The target was a response regulator from Burkholderiales, or possibly one domain of it. Its binding site was a mostly helical surface with adjoining loops, where nonpolar side chains lay beside several glutamates.

Target sequence: MSVKAFVVEDNAAIREGLCEALWEMAGIETAGVAASEKAAVAWLTDEANDWDIAIVDLILEPGGSGFGVLHALRNRLPGRRMVVLTGLASADVRAKCEALGSDGVFDKAIETEALMDYCRSLAEGHAPGPAPASDPA

Starting binder, an 89-residue miniprotein: SYRARKERELQRILDRAEELAERKMARVRRKYPIPGQHKGEKTRAVMAVFQLMIKIILIAMRYLATMDERILRELRRILRDLEEEDARA

Co-folded model of the target and the binder:
């Protein structure tokens, strides 16, 4: 049974590209996508939906943010991963995401391949802990 | 207002960039239609489109944070160059 991802990203081309990359790089099927906090929370909290990892952008279109998605999902089922892919990956942002229950934060500019490595390890059953930190490099 | 007008200009640029990225991804799918065949080439092409759109969005975010017109001009140039490349492909 393959790992199922959900993608929260308001830019359609980035969203499509991420879904394609997840499949090509990690063999991960995308079970759904959302462009907004409201749509993401509705889908991710619906018990009829099955998912293993949510990849969340912090900057979403007006009235919402990825922080709200993290907060809403902080008491999720065991084994479900919430990771962030964002252009705002400062130390303060990483700490806030961690406090809101994220399993990892990846910088859009320099860590897209690290995100794919994390996802591939998850798909292979080898990434039970927090996502590898990118800060040391 | 000045900011509102510039945000609309930026949005039009981003709309063009999105359309371009969609065309590039569609071309990748047509070039590599068989799952698994040419996997390394397809993988590199998919990542390139994904990373290109991220680059554009990050530059746009820098513009919005600073309202520095040099950044907006750079973004216009990048998009123009990419559109010219797309027209030749």
């Amino acid at each position: 049974m393959s790992v199922k991802a959900f993608v929260v990203e308001d830019n359609a081309a980035i969203r499509e590209g991420l879904c394609e990359a997840l499949w090509e790089m990690a063999g991960i099927e995308t079970a759904g996508v959302a462009a907004s906090e409201k749509a993401a929370v509705a889908w991710l909290t619906d018990e009829a939906n099955d998912w293993d990892i949510a990849i969340v952008d912090l900057i979403l279109e007006p009235g919402g943010s990825g922080f709200g998605v993290l907060h809403a999902l902080r008491n999720r089922l065991p084994g479900r991963r919430m990771v962030v892919l964002t252009g705002l990956a400062s130390a303060d942002v990483r700490a806030k995401c961690e406090a809101l229950g994220s399993d990892g934060v990846f910088d859009k500019a320099i860590e897209t391949e690290a995100l794919m490595d994390y996802c591939r390890s998850l798909a292979e059953g080898h990434a039970p802990g927090p996502a590898p930190a990118s800060d040391p490099a | 207002s000045y900011r509102a007008r510039k945000e609309r200009e930026l949005q039009r640029i981003l709309d063009r960039a999105e359309e371009l990225a969609e065309r590039k991804m569609a071309r990748v799918r047509r070039k590599y239609p068989i799952p698994g065949q040419h996997k390394g080439e397809k993988t590199r092409a998919v990542m390139a489109v994904f990373q290109l759109m991220i680059k554009i969005i990050l530059i746009a975010m820098r513009y919005l944070a600073t309202m520095d017109e040099r950044i907006l001009r750079e973004l216009r140039r990048i998009l123009r160059d990419l559109e010219e490349e797309d027209a030749r492909a």

The binder's second helix ran across target residues Ile14, Gly17, Leu18 and Ala21 and reached Lys108, Ala109 and Thr112. Its first helix lay beside the acidic edge formed by target Glu16, Glu20 and Glu24. All structures and binding effects described here came from computation rather than experiment. Each round tested one substitution against the baseline, the best design up to that point.

## Round 1: Glu22 to Phe

With phenylalanine in place of Glu22 on the binder's first helix, the complex was predicted to be far more stable. The glutamate had only grazed target Glu16, whereas the ring rested against it. Removing a negative charge beside an acidic target residue probably relieved repulsion, so the gain need not have come from the ring itself. This variant became the baseline.

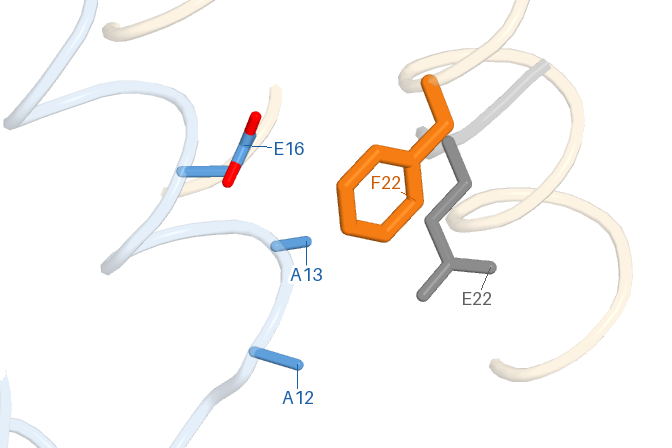
Phenylalanine (orange) in place of binder Glu22 (gray), with target Ala12, Ala13 and Glu16 in blue. Throughout, dashed lines are the polar contacts of just the one model drawn; the text goes by what most predictions agree on, which may be fewer bonds.

## Round 2: Met53 to Ala

Predicted binding improved with alanine in place of Met53 on the binder's second helix. Both side chains met target Ala13 and Ile14, although binder Phe50 lost its contact with target Ala21. A methyl group apparently sufficed here, perhaps because it favors a helix and has no flexible chain to immobilize. The substitution was carried forward.

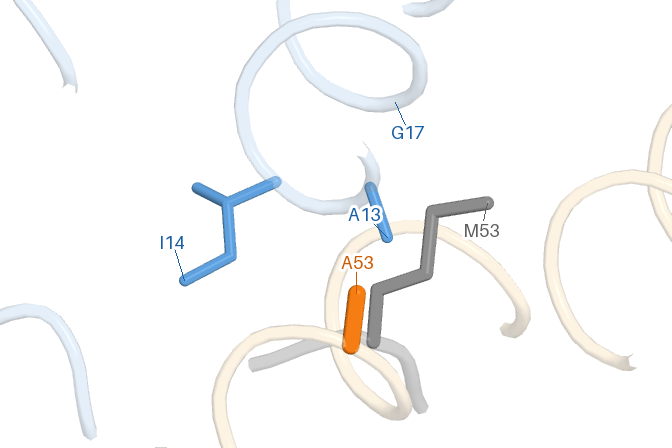
Alanine in place of binder Met53, with target Ala13, Ile14 and Gly17.

## Round 3: Phe22 to Tyr

Once tyrosine stood in place of Phe22, the design was expected to bind more weakly. In the baseline, the phenylalanine lay against target Ala12, Ala13 and Glu16, but tyrosine kept only Glu16. Its added hydroxyl may have been awkward to accommodate there. Phenylalanine stayed.

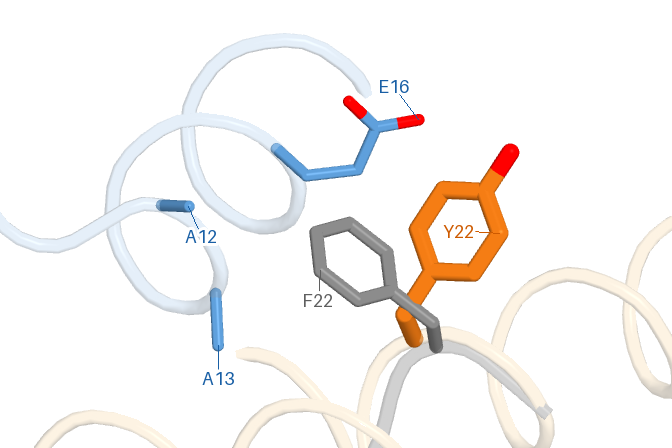
Tyrosine in place of binder Phe22, with target Ala12, Ala13 and Glu16.

## Round 4: Leu58 to Tyr

Tyrosine in place of Leu58, on the binder's second helix, hurt predicted binding. Leucine had leaned on Ala109 in a target loop, while tyrosine found no lasting partner. The larger, stiffer side chain probably fitted this spot poorly, and leucine was retained.

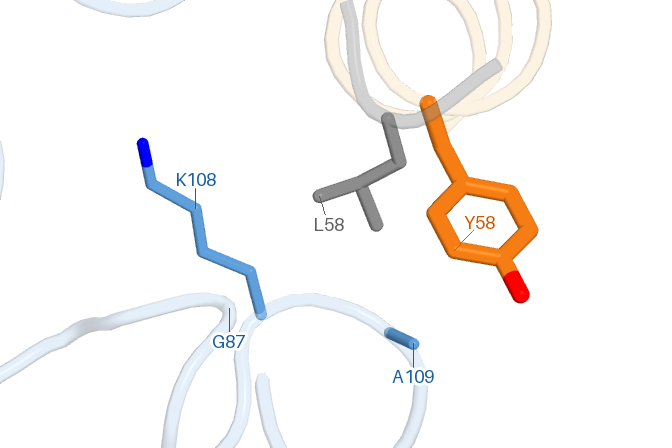
Tyrosine in place of binder Leu58, with target Gly87, Lys108 and Ala109.

## Round 5: Phe22 to His

Carrying histidine in place of binder Phe22, the modelled complex appeared about as stable as the baseline. Histidine traded packing against target Ala12, Ala13 and Glu16 for a hydrogen bond to Glu16. Binder Glu18 and Met25 picked up target Ala12 and Glu16 respectively, while binder Val46 lost target Glu24. These shifts may have cancelled out, and the baseline stood.

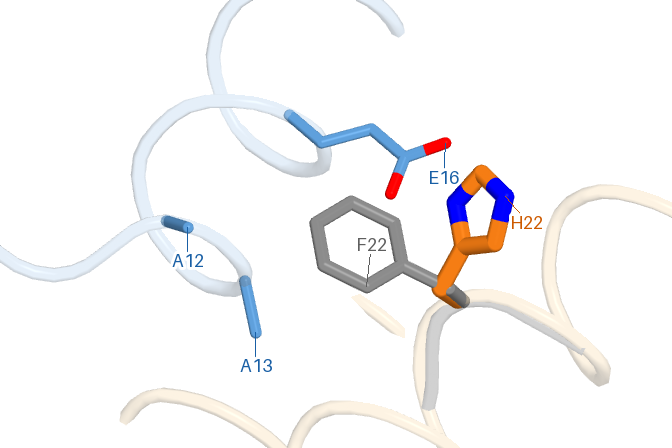
Histidine in place of binder Phe22, with target Ala12, Ala13 and Glu16.

## Round 6: Thr43 to Gln

Computed binding improved with glutamine in place of Thr43 on the binder's second helix. Threonine had touched only target Met25. Glutamine kept that contact, lay against target Glu24 and hydrogen-bonded to its backbone, while binder Phe50 regained target Ala21. The longer side chain probably brought its amide to a partner that threonine could not reach. This became the new baseline.

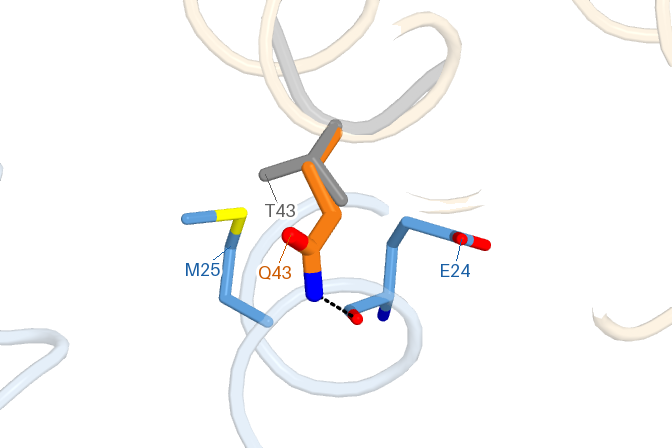
Glutamine in place of binder Thr43, with target Glu24 and Met25.

## Round 7: Phe50 to Leu

With leucine in place of Phe50, the binder was predicted to be neither tighter nor weaker. At the center of the interface, the ring had covered target Gly17, Leu18, Ala21 and Thr112. Leucine covered Ile14, Gly17 and Leu18, and binder Val46 lost target Glu24. This nonpolar patch seemed to accept either hydrophobic shape. Phenylalanine was kept.

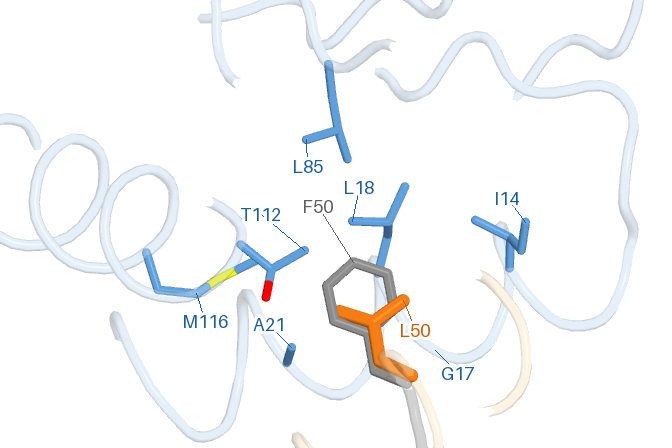
Leucine in place of binder Phe50, with target Ile14, Gly17, Leu18, Ala21, Leu85, Thr112 and Met116.

## Round 8: Phe22 to Gly

Glycine in place of binder Phe22 was roughly neutral for predicted binding. The ring's contacts with target Ala12, Ala13 and Glu16 vanished, binder Glu18 gained Ala12, and binder Gln43 stopped packing against target Glu24. Since the whole side chain was dispensable, the gain in round 1 probably came mostly from removing the glutamate. The baseline did not change.

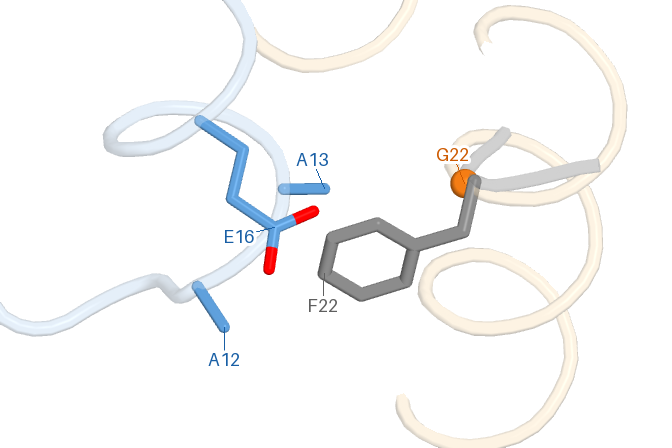
Glycine in place of binder Phe22, with target Ala12, Ala13 and Glu16.

## Round 9: Phe22 to His, alongside Gln43

With histidine in place of Phe22, now in a binder carrying Gln43, the modelled complex again appeared about as stable as the baseline. Histidine gave up target Ala12 and Ala13 but both packed against and hydrogen-bonded to Glu16. As before, binder Glu18 reached target Ala12 and binder Met25 reached target Glu16, which may have compensated. Phenylalanine remained.

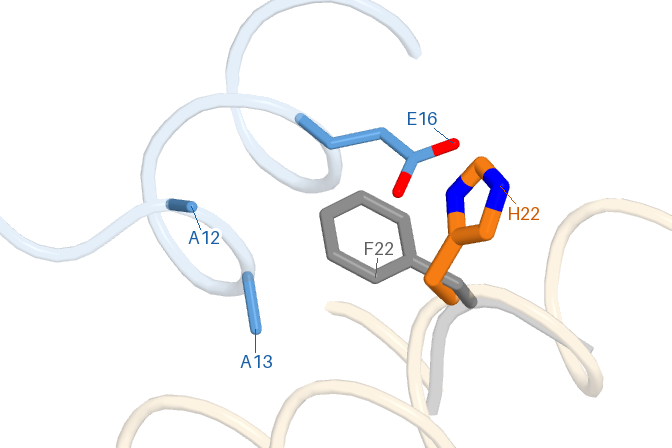
Histidine in place of binder Phe22, with target Ala12, Ala13 and Glu16.

## Round 10: Met61 to Asp

Predicted binding was essentially unchanged with aspartate in place of Met61 on the binder's second helix. Methionine had only brushed target Ile59, and aspartate made no persistent contact. Binder Gln43 also lost its packing against target Glu24. Position 61 was probably peripheral enough to tolerate a charge, but the substitution was not adopted.

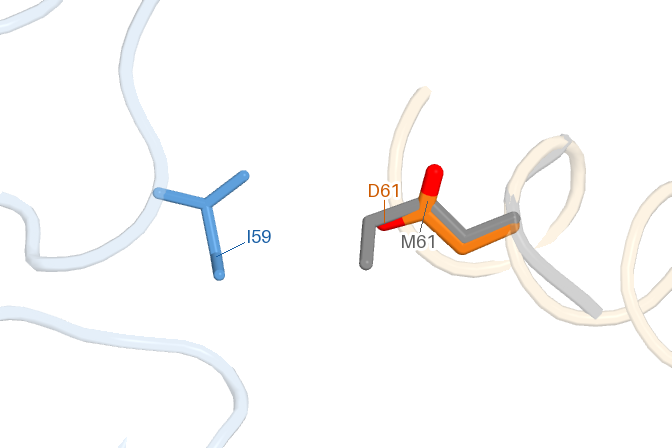
Aspartate in place of binder Met61, with target Ile59.

## Round 11: Ile54 to Asp

Once aspartate was introduced in place of binder Ile54, the design was expected to bind far more weakly. From the second helix, isoleucine had nestled against target Ile14 and Lys108. The variant could not be placed reliably on the target, so its contacts were unknown. Burying a carboxylate against Ile14 would plausibly cost more than the nearby lysine could repay. Isoleucine stayed.

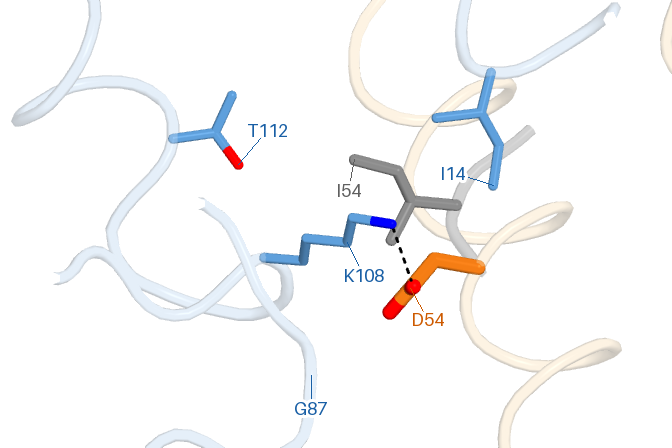
Aspartate in place of binder Ile54, with target Ile14, Gly87, Lys108 and Thr112.

## Round 12: Lys42 to Phe

Phenylalanine in place of Lys42, on the binder's second helix, hurt predicted binding badly. Lysine had lain along target Glu24 and formed a salt bridge with it, whereas the ring kept only the packing. Binder Gln43 and Phe50 also lost their packing against target Glu24 and Ala21 respectively. The missing charge pair was the likeliest cause, and lysine was retained.

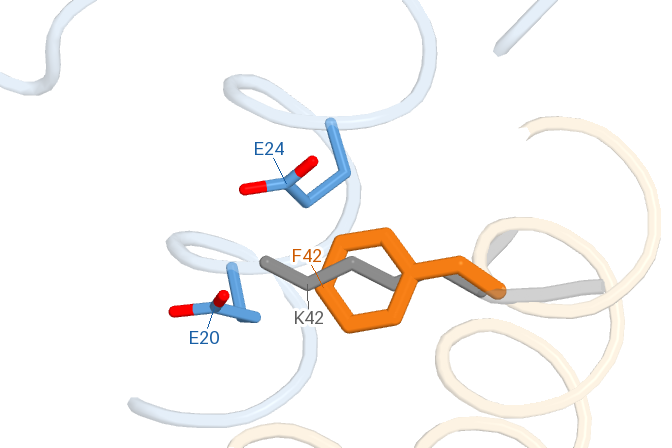
Phenylalanine in place of binder Lys42, with target Glu20 and Glu24.

## Round 13: Arg29 to Leu

Carrying leucine in place of Arg29 on the binder's first helix, the complex was computed to be about as stable as the baseline. Arginine had formed salt bridges with target Glu16 and Glu20, while leucine scarcely reached Glu20. The contacts did not explain why this cost so little, though salt bridges exposed to water often contribute little net stability. Arginine was kept.

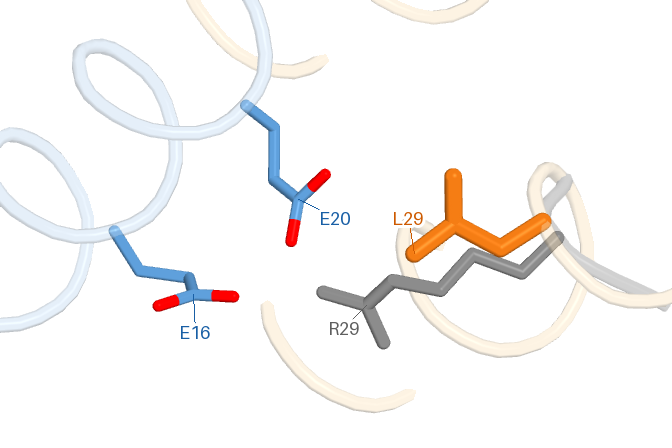
Leucine in place of binder Arg29, with target Glu16 and Glu20.

## Round 14: Ile54 to Leu

Modelled binding was about the same with leucine in place of binder Ile54. Leucine preserved the contacts with target Ile14 and Lys108. Set beside the aspartate result, this suggested that nonpolar bulk mattered more than the exact branching. The baseline stood.

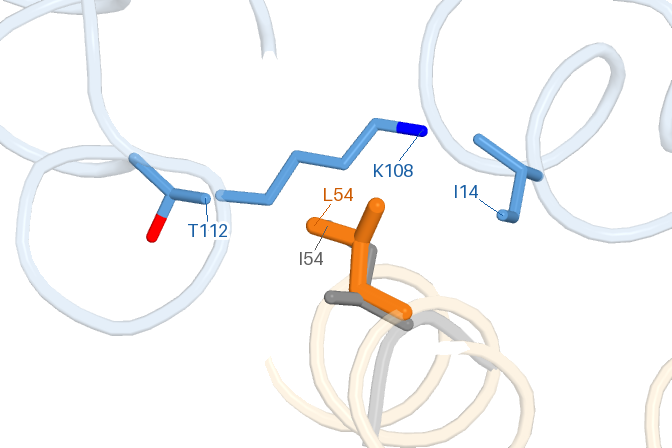
Leucine in place of binder Ile54, with target Ile14, Lys108 and Thr112.

## Round 15: Val46 to Thr

With threonine in place of Val46 on its second helix, the binder was predicted to be neither tighter nor weaker. Both residues sat against target Glu20, Ala21 and Glu24. Threonine has nearly the same shape as valine, and these partly polar surroundings probably accommodated its hydroxyl. Valine remained.

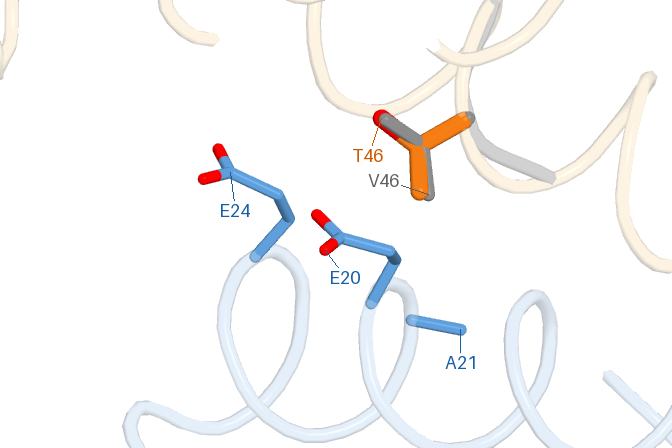
Threonine in place of binder Val46, with target Glu20, Ala21 and Glu24.

## Round 16: Lys39 to Arg

Arginine in place of Lys39, on the binder's second helix, was neutral for predicted binding. Lysine had only skimmed target Glu24, and arginine held no consistent contact. Exchanging one positive side chain for another at the fringe apparently mattered little, and lysine stayed.

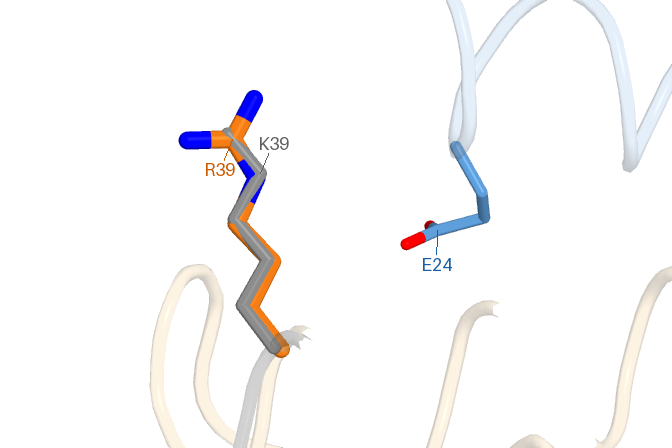
Arginine in place of binder Lys39, with target Glu24.

## The final design and what the target favored

The best design was the baseline set in round 6, with phenylalanine in place of Glu22, glutamine in place of Thr43 and alanine in place of Met53. It was predicted to bind far better than the starting binder, and its interface was modelled with confidence.

Final sequence: SYRARKERELQRILDRAEELAFRKMARVRRKYPIPGQHKGEKQRAVMAVFQLAIKIILIAMRYLATMDERILRELRRILRDLEEEDARA

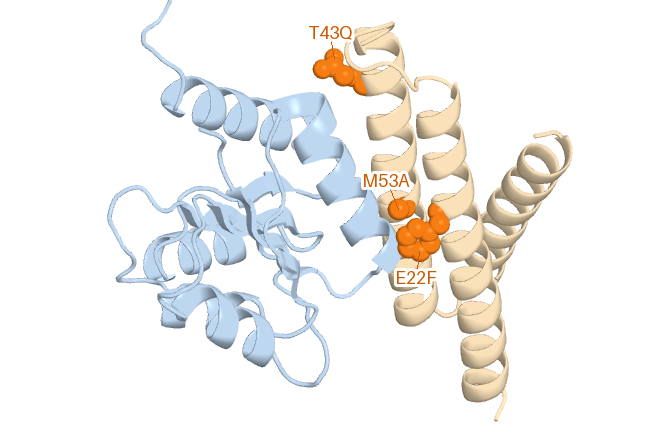
The final complex, with the target pale blue, the binder pale orange and the side chains that differ from the start as orange spheres.

The predictions favored a nonpolar face on the binder's second helix. That meant isoleucine or leucine at position 54 against target Ile14 and Lys108, phenylalanine or leucine at 50 over target Gly17 and Leu18, alanine rather than methionine at 53, and leucine rather than tyrosine at 58. Near target Glu24, they favored lysine at binder position 42 for its salt bridge and glutamine at 43 to reach the backbone, with either valine or threonine at 46.

At binder position 22, phenylalanine, histidine and glycine served about equally, and tyrosine less well. Positions 29, 39 and 61 each tolerated the one substitution tried. Binder Met25, Met47, Gln51 and Ile57 also contacted the target but were never varied, so their importance remained untested. The choices the predictions most strongly disfavored were glutamate at 22 beside the target's acidic edge, aspartate at 54 in the nonpolar center, and an uncharged ring in place of Lys42.